Tuning a minibinder against a bacterial J domain-containing protein

The starting design is a 64-residue minibinder that lays two helices against a mostly helical patch of its target, a bacterial J domain-containing protein. All structures and binding effects here are computed, not measured.

Target sequence: MTDPYKCLNISPFATSMEVEKARFLAIEKVEDDGYGPGNLKHREVTWSADLLKNRDNRAAYDKTVLSTSCNKVLGFEIVDIEKALLAELKVVLSVDSYLEIINEDVSEMDFSFCFFSVDEHFDSGRMIAGFLMLVRVFNSVDDNEIKPRILFKMADFFAKRLADKNWQKIFLKKIISSYPQSKEAQRSEDLV

Starting binder: SKMSLKELKKEFRKAYKKYEELKAKAASEGGTPELEEEISETYEKLAELKLKIIEKIKELKKQQ

Structure prediction before any mutation:
Amino acid sequence: MTDPYKCLNISPFATSMEVEKARFLAIEKVEDDGYGPGNLKHREVTWSADLLKNRDNRAAYDKTVLSTSCNKVLGFEIVDIEKALLAELKVVLSVDSYLEIINEDVSEMDFSFCFFSVDEHFDSGRMIAGFLMLVRVFNSVDDNEIKPRILFKMADFFAKRLADKNWQKIFLKKIISSYPQSKEAQRSEDLV
Amino acid sequence: SKMSLKELKKEFRKAYKKYEELKAKAASEGGTPELEEEISETYEKLAELKLKIIEKIKELKKQQ
Repeated sequence: MTDPYKCLNISPFATSMEVEKARFLAIEKVEDDGYGPGNLKHREVTWSADLLKNRDNRAAYDKTVLSTSCNKVLGFEIVDIEKALLAELKVVLSVDSYLEIINEDVSEMDFSFCFFSVDEHFDSGRMIAGFLMLVRVFNSVDDNEIKPRILFKMADFFAKRLADKNWQKIFLKKIISSYPQSKEAQRSEDLV
Repeated sequence: SKMSLKELKKEFRKAYKKYEELKAKAASEGGTPELEEEISETYEKLAELKLKIIEKIKELKKQQ
């Protein structure tokens, strides 16, 4: 079965409204190709849209994709775990996303905007989008005070949303080793 | 629409800090209906400010 995002030709950032619009367009194309409602191609469009429109089902699917992608990079020497995971997700998802971070200044306000947007994604069941945004923000900043905050939010995501304490610890250990003087490093040592 | 982008960002940062503090309190002390309502209200304020910020950025980009 084709990945539902690829089936509908949408990004992991697509809202429920955008999923519905994509369903409509995909059904038109399938029917124009001569495939009626009983055909598997037609049913795959419907199944993909129904999956991505449901918050809990979408969250479960996104978590599965993330867990699978994480396991592919876990067993080897990982110098930049967040970059390796992003590269693996890009292979799975054809994302040319609108991940532009409003970059007028590198202030705490801009990161609060990004962190709230991440929370909105997670609360809407868009786990891949929220994580990709964290990765993009991490890669876009050059601030040693903000970077450990982003890594800690990634660790927290794995612990609380994915129930994956192994990946939580990987990110906590990266904070301790890379940002040993941060507040987050001290908190991370208490949790490992 | 009276607020500048700088003022909107400042209000957003203040509201987000409050939101984070409320969530931390709920996690450490346990949620109450009053605390949950305050978290929800702050969330809605953040969502509103986010839309205003996005629209303000669009307006400024079209001026130049």

On the binder's first helix, Phe12 and Tyr16 together cover the target's Ser112, Phe113, Phe115 and Phe116. Lys9 and Arg13 rest on the target's loop residue Met109, and Lys9 pairs with its Glu104. On the second helix, Tyr43, Leu46 and Ala47 meet target Phe116, while Ile53 and Ile54 meet Phe113. Lys50 lies against both rings, hydrogen bonds to target Ser117 and forms a salt bridge with Glu120. Throughout, residues numbered above 100 are the target's, and the rest are the binder's.

What is the expected effect of changing lysine 9 to leucine and arginine 13 to tryptophan? Binding is expected to diminish sharply. The variant has no reliable placement on the target. Leucine cannot keep the salt bridge to Glu104, and tryptophan may fit poorly beside Glu108 and Met109, but either change could be responsible.

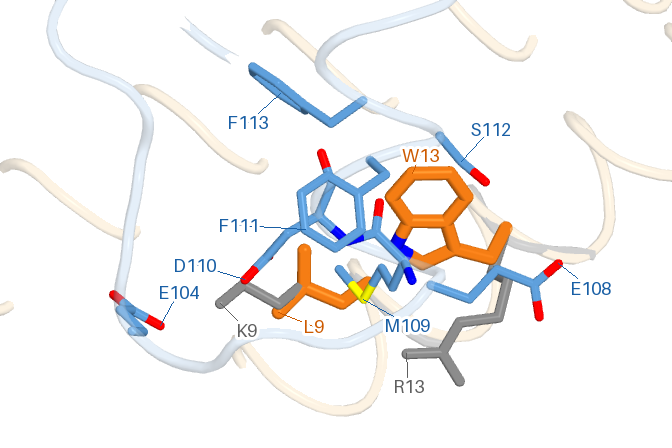
Lysine 9 to leucine and arginine 13 to tryptophan, overlaid on the earlier pose near Glu104, Glu108 and Met109, with old side chains gray, new ones orange and target residues blue. Only one of the repeated predictions is pictured each time, with dashes for its possible hydrogen bonds; some don't hold up in repeat predictions, and the text doesn't count them.

Is the interaction likely to be reinforced by changing glutamate 20 to aspartate? No, it is predicted to stay about as it is. This first-helix side chain gets shorter and keeps its charge, and neither version makes a lasting contact here.

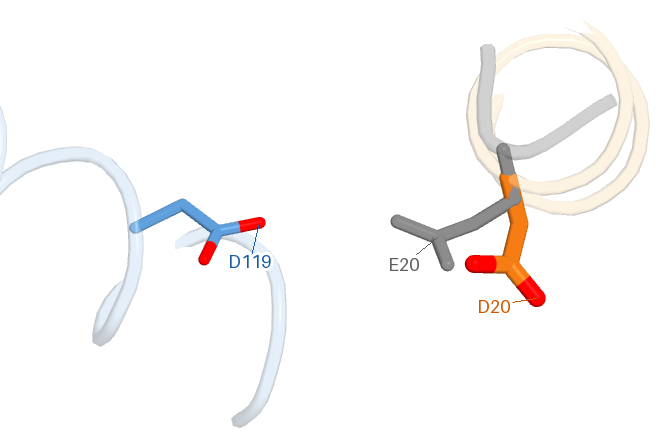
Glutamate 20 to aspartate, with target Asp119.

If we change leucine 46 to tyrosine, should the binder improve? No, expect a steep decline. Leu46 sits against target Phe116, and with tyrosine the binder finds no convincing pose. The larger, more polar side chain probably crowds that spot.

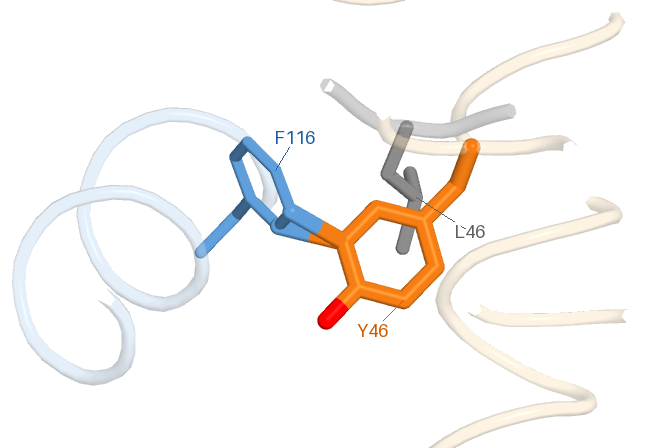
Leucine 46 to tyrosine, with target Phe116.

Is phenylalanine 12 to methionine a neutral change? No, it is predicted to be beneficial, and this becomes the best design so far. Methionine touches the same Ser112, Phe113 and Phe116, but its flexible chain may let the helix settle more comfortably. Binder Tyr16 gains hydrogen bonds to Asp119 and Lys153, while Lys9 trades its Glu104 salt bridge for contact with Asp110.

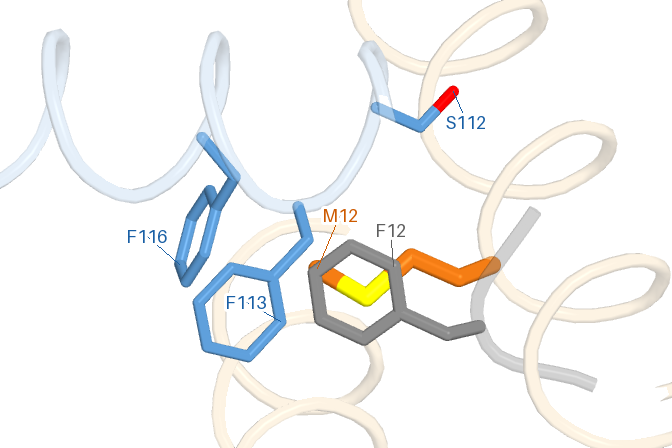
Phenylalanine 12 to methionine, with target Ser112, Phe113 and Phe116.

On the Met12 design, what should changing tyrosine 19 to histidine and isoleucine 53 to alanine do? Predicted binding falls a long way. Alanine loses the hold on Phe113 and only grazes Met109, while histidine, on the first helix, gives up faint contacts with Asp119 and Asp123. Binder Glu20 also ends up near the like-charged Asp119. Lost hydrophobic packing is a plausible cause, though neither change is tested alone.

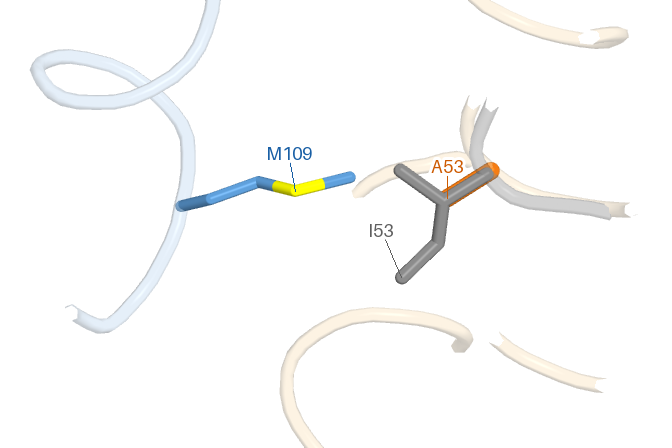
Isoleucine 53 to alanine near target Met109, with the old binder overlaid on the new pose.

Are glutamate 20 to leucine and lysine 50 to tyrosine likely to reinforce the interaction? No, they are predicted to undermine it badly. No dependable pose emerges. In the best design so far, Glu20 pairs with target Arg149, and Lys50 combines packing on Phe113 and Phe116 with polar bonds to Ser117 and Glu120. Neither replacement carries the charge a salt bridge needs.

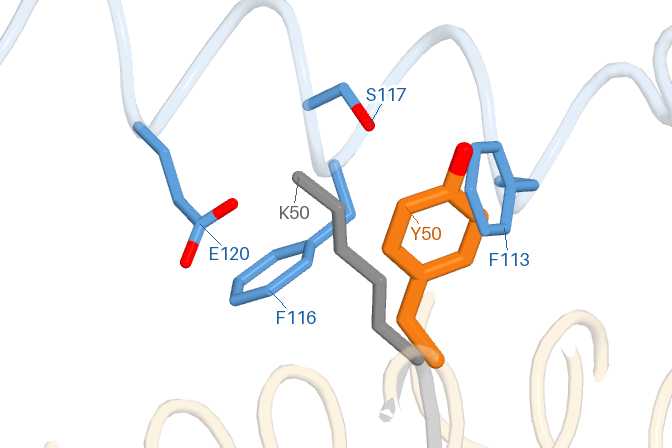
Lysine 50 to tyrosine, overlaid on the earlier pose with target Phe113, Phe116, Ser117 and Glu120.

Should we expect an improvement from arginine 13 to aspartate? No, expect no meaningful change. Arg13 now forms a salt bridge with target Asp110. Aspartate puts a like charge there instead but gains a hydrogen bond to Ser112, which may offset the cost.

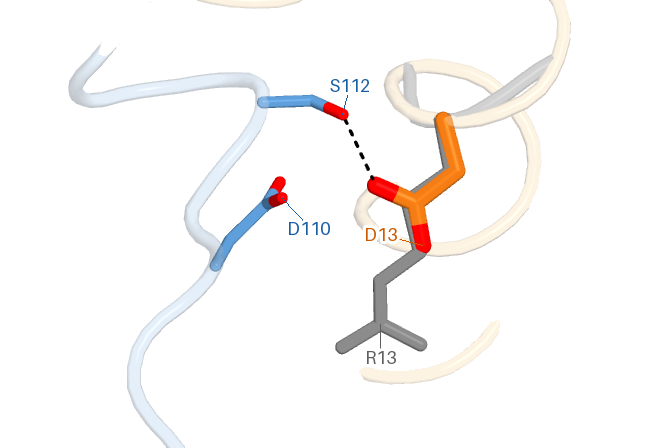
Arginine 13 to aspartate near target Asp110 and Ser112, with the old binder overlaid on the new pose.

Is glutamate 41 to aspartate neutral for binding? Yes, it is predicted to be. Neither acid at this second-helix position keeps in touch with the target.

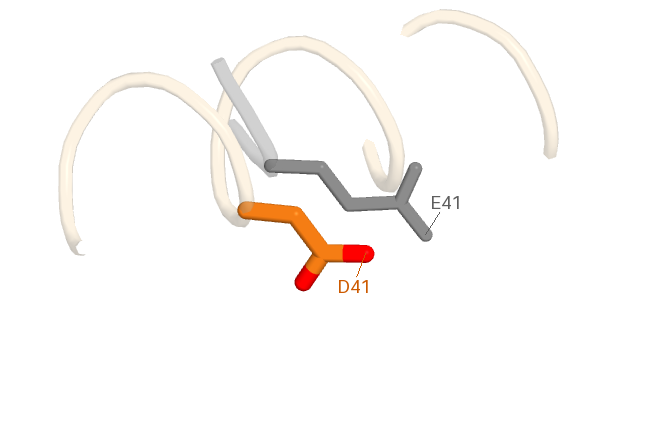
Glutamate 41 to aspartate, with no target residue near enough to draw.

What do we expect from tyrosine 16 to glutamate together with isoleucine 53 to aspartate? Much weaker predicted binding. The binder loses its well-defined placement. Tyr16 lay against Phe115 and Phe116 and bonded to Asp119 and Lys153, while Ile53 covered Phe113. Acids are costly to bury against such rings, and Glu16 may also repel Asp119.

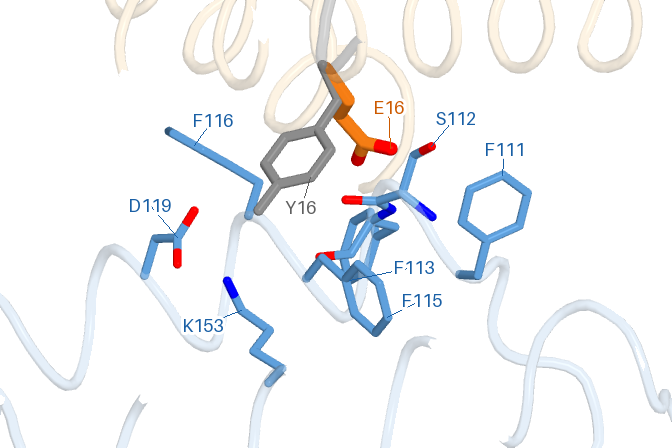
Tyrosine 16 to glutamate, overlaid on the earlier pose with target Phe115, Phe116, Asp119 and Lys153.

Would methionine 12 to serine and tyrosine 16 to methionine strengthen the interaction? No, they are expected to weaken it greatly. The pose becomes uncertain. Serine is probably too small and polar to cover Phe113 and Phe116, and methionine has no hydroxyl for Asp119 and Lys153, though the two effects cannot be separated.

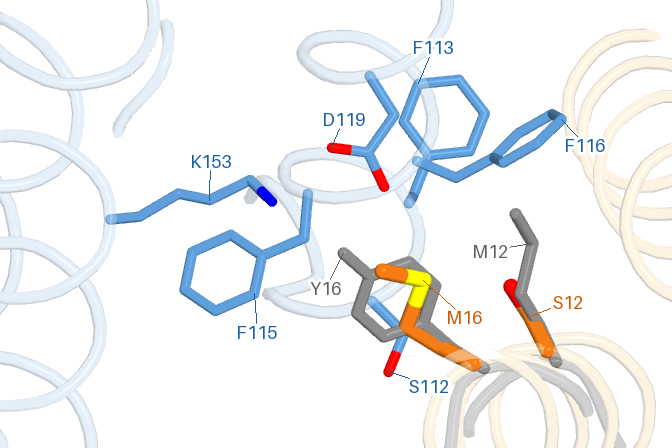
Methionine 12 to serine and tyrosine 16 to methionine, overlaid on the earlier pose with target Phe113, Phe116, Asp119 and Lys153.

If we change tyrosine 19 to arginine and alanine 47 to serine, should the binder improve? No, expect a large decline. The variant cannot be placed with confidence. Tyr19 only brushed Asp119 and Asp123, while Ala47 sat against Phe116. Serine may be unwelcome beside that ring, or tyrosine may matter more than its contacts suggest.

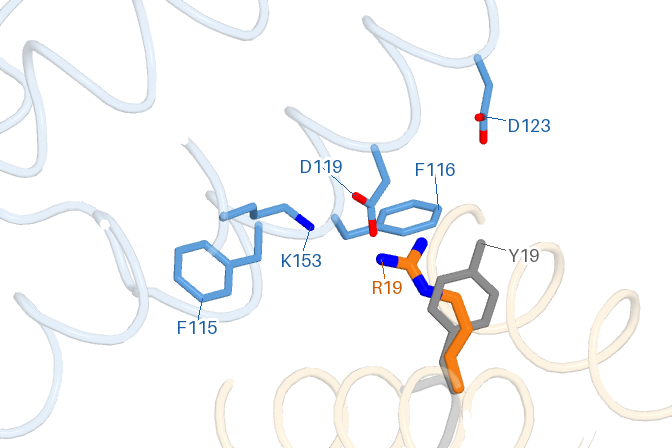
Tyrosine 19 to arginine, overlaid on the earlier pose with target Phe116, Asp119 and Asp123.

Are arginine 13 to glutamine and tyrosine 43 to glutamate neutral together? No, they are predicted to be highly detrimental. Gln13 hydrogen bonds to Asp110 in place of the salt bridge, Glu43 hardly reaches Phe116, and binder Lys50 slips off that ring too. Since position 13 tolerated even aspartate, uncovering Phe116 seems the likelier cause.

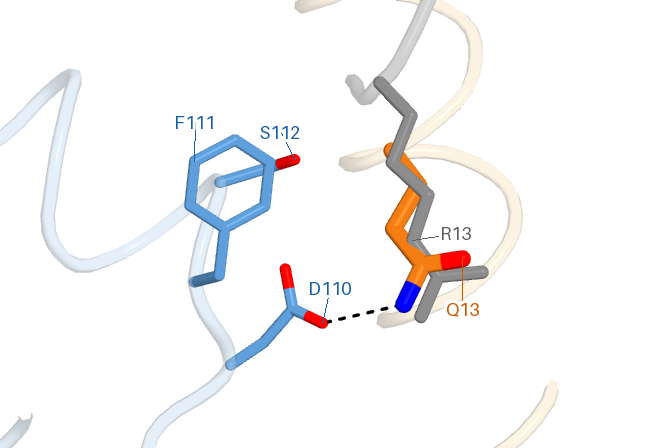
Arginine 13 to glutamine, with target Asp110, Phe111 and Ser112.

What is the expected effect of lysine 9 to glutamine with lysine 17 to aspartate? Binding is expected to be enhanced, and both changes join Met12 in the best design so far. Gln9 stays against Asp110. On the first helix, Lys17 had no stable partner, whereas Asp17 forms a salt bridge with target Arg149. Binder Ile57, on the second, also comes to rest on Met109. The new charge pair is an appealing explanation, but the gain belongs to the two changes together.

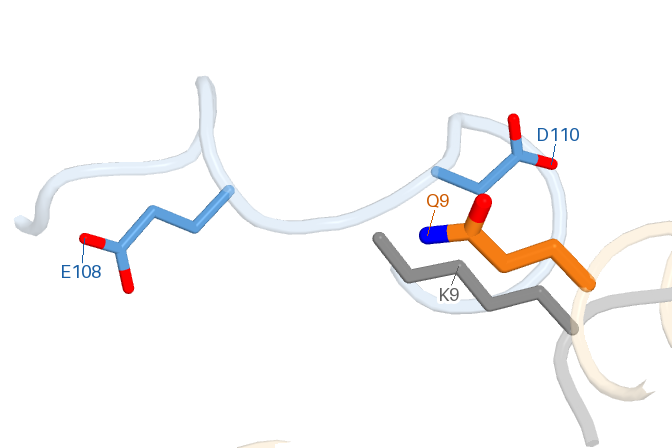
Lysine 9 to glutamine, with target Glu108 and Asp110.

Is this design's interaction likely to be reinforced by leucine 46 to proline? No, it is predicted to be undermined. Proline still touches Phe116, binder Tyr19 joins it there, and Tyr43 gains a hydrogen bond to Glu120, so the contacts do not explain the decline. Proline lacks the backbone amide hydrogen that a helix uses and may strain this one.

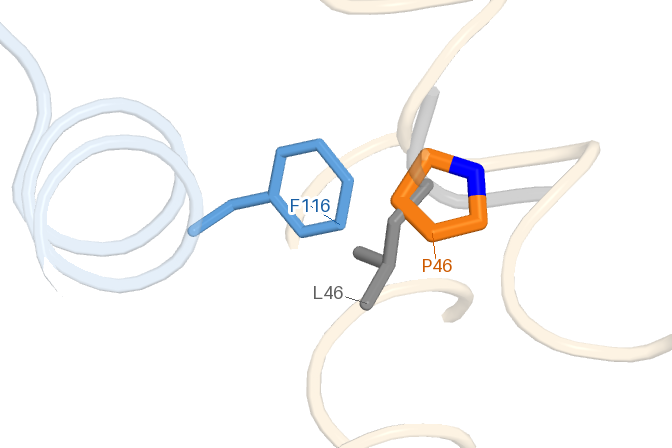
Leucine 46 to proline, with target Phe116.

Should alanine 27 to aspartate improve the binder? No, expect much the same binding. This previously unengaged first-helix position gains a salt bridge with target Lys160, while binder Ile57 leaves Met109. The two may cancel, or a peripheral charge pair may simply be worth little.

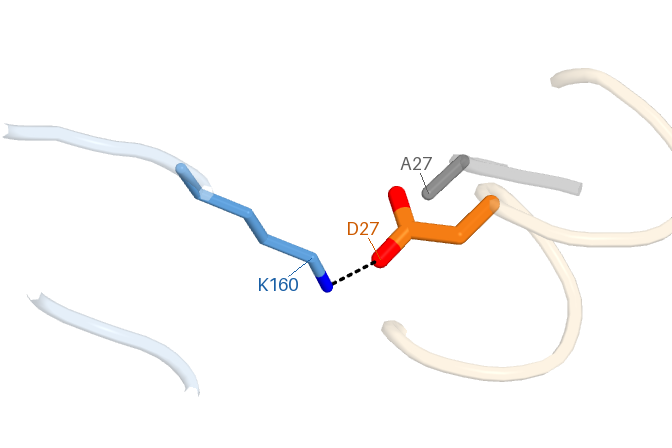
Alanine 27 to aspartate, with target Lys160.

Is it neutral to change tyrosine 19 to lysine and glutamate 20 to glutamine? No, predicted binding suffers greatly. Lys19 only skims Phe116 and Asp119, Gln20 loses the salt bridge to Arg149, and binder Ile57 comes off Met109. Tyr19 had only glancing contacts with Asp119 and Asp123, so the size of the drop is not easily explained.

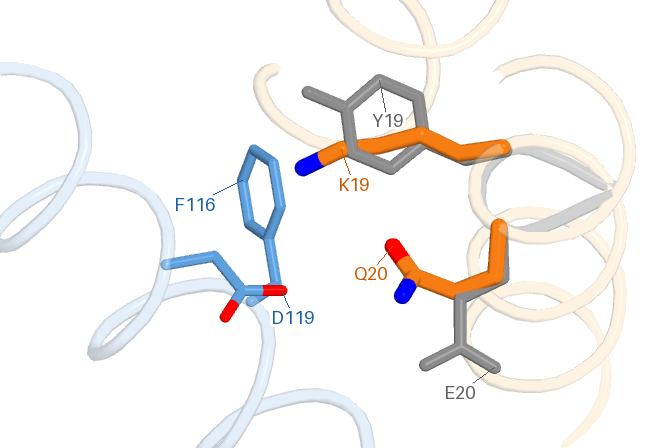
Tyrosine 19 to lysine and glutamate 20 to glutamine near target Phe116 and Asp119, with the old binder overlaid on the new pose.

What should lysine 52 to leucine do to binding? It is expected to have no real effect. Neither side chain at this second-helix position engages the target steadily, so the added hydrophobic surface apparently goes unused.

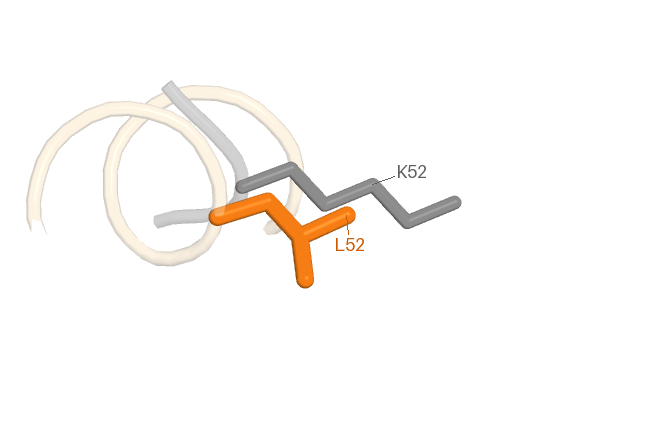
Lysine 52 to leucine, with no target residue near enough to draw.

Is glutamate 20 to alanine likely to reinforce the interaction? No, the prediction leaves it about as it is. The salt bridge from position 20 to Arg149 goes, as do the contacts of Ala47 with Phe116 and Ile57 with Met109. In return, binder Tyr19 meets Phe116, Lys23 pairs with Asp123 and Tyr43 bonds to Glu120. Glu20 thus looks dispensable, which hints that losing Tyr19 drove the earlier drop when both were changed.

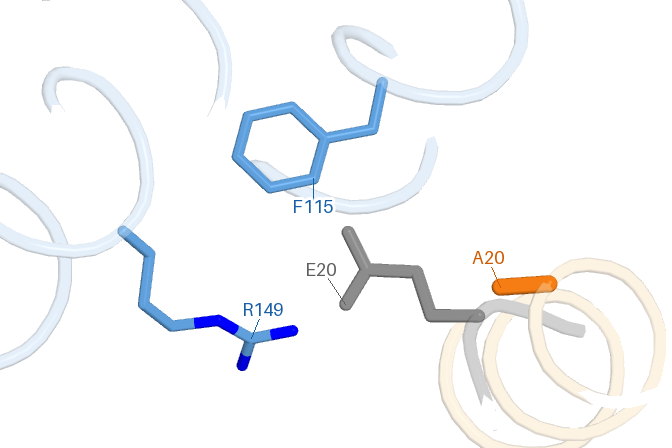
Glutamate 20 to alanine, with target Phe115 and Arg149.

The best design overall carries lysine 9 to glutamine, phenylalanine 12 to methionine and lysine 17 to aspartate. It is predicted to bind far better than the starting design, with a confidently modelled interface.

Final binder: SKMSLKELQKEMRKAYDKYEELKAKAASEGGTPELEEEISETYEKLAELKLKIIEKIKELKKQQ

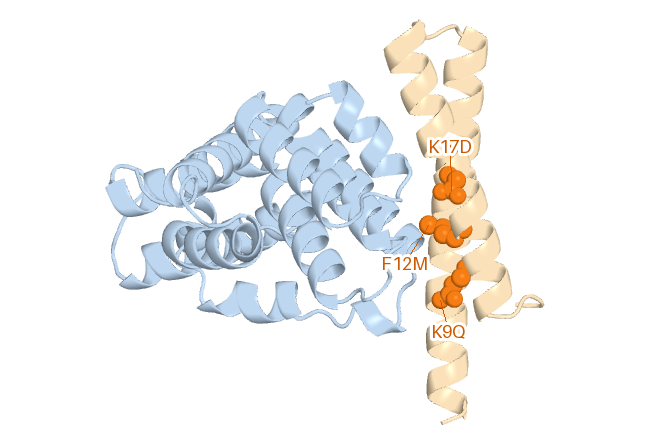
The final complex, with the target pale blue, the binder pale orange and the changed side chains Gln9, Met12 and Asp17 as orange spheres.

Above all, the predictions favor a binder that keeps the target's Phe113 and Phe116 covered. On the first helix, that means a flexible hydrophobic methionine at 12 and a tyrosine at 16, whose ring packs while it hydrogen bonds to Asp119 and Lys153. On the second, it means aromatic Tyr43, aliphatic Leu46, Ile53 and Ile54, small Ala47, and a lysine at 50 that spans the rings to reach Ser117 and Glu120. Much of this rests on paired changes, so the pattern is firmer than any single assignment.

At the rim, the predictions favor Gln9 beside Asp110 together with Asp17 facing Arg149. Tyr19 is best kept, since every variant that replaces it fares much worse, though always alongside another change. Positions 13, 20, 27, 41 and 52 tolerate the single changes tried, without gain. The things to avoid are acidic or small polar side chains against the phenylalanines, trimming the residues that cover them, and a bulky ring or a proline at 46.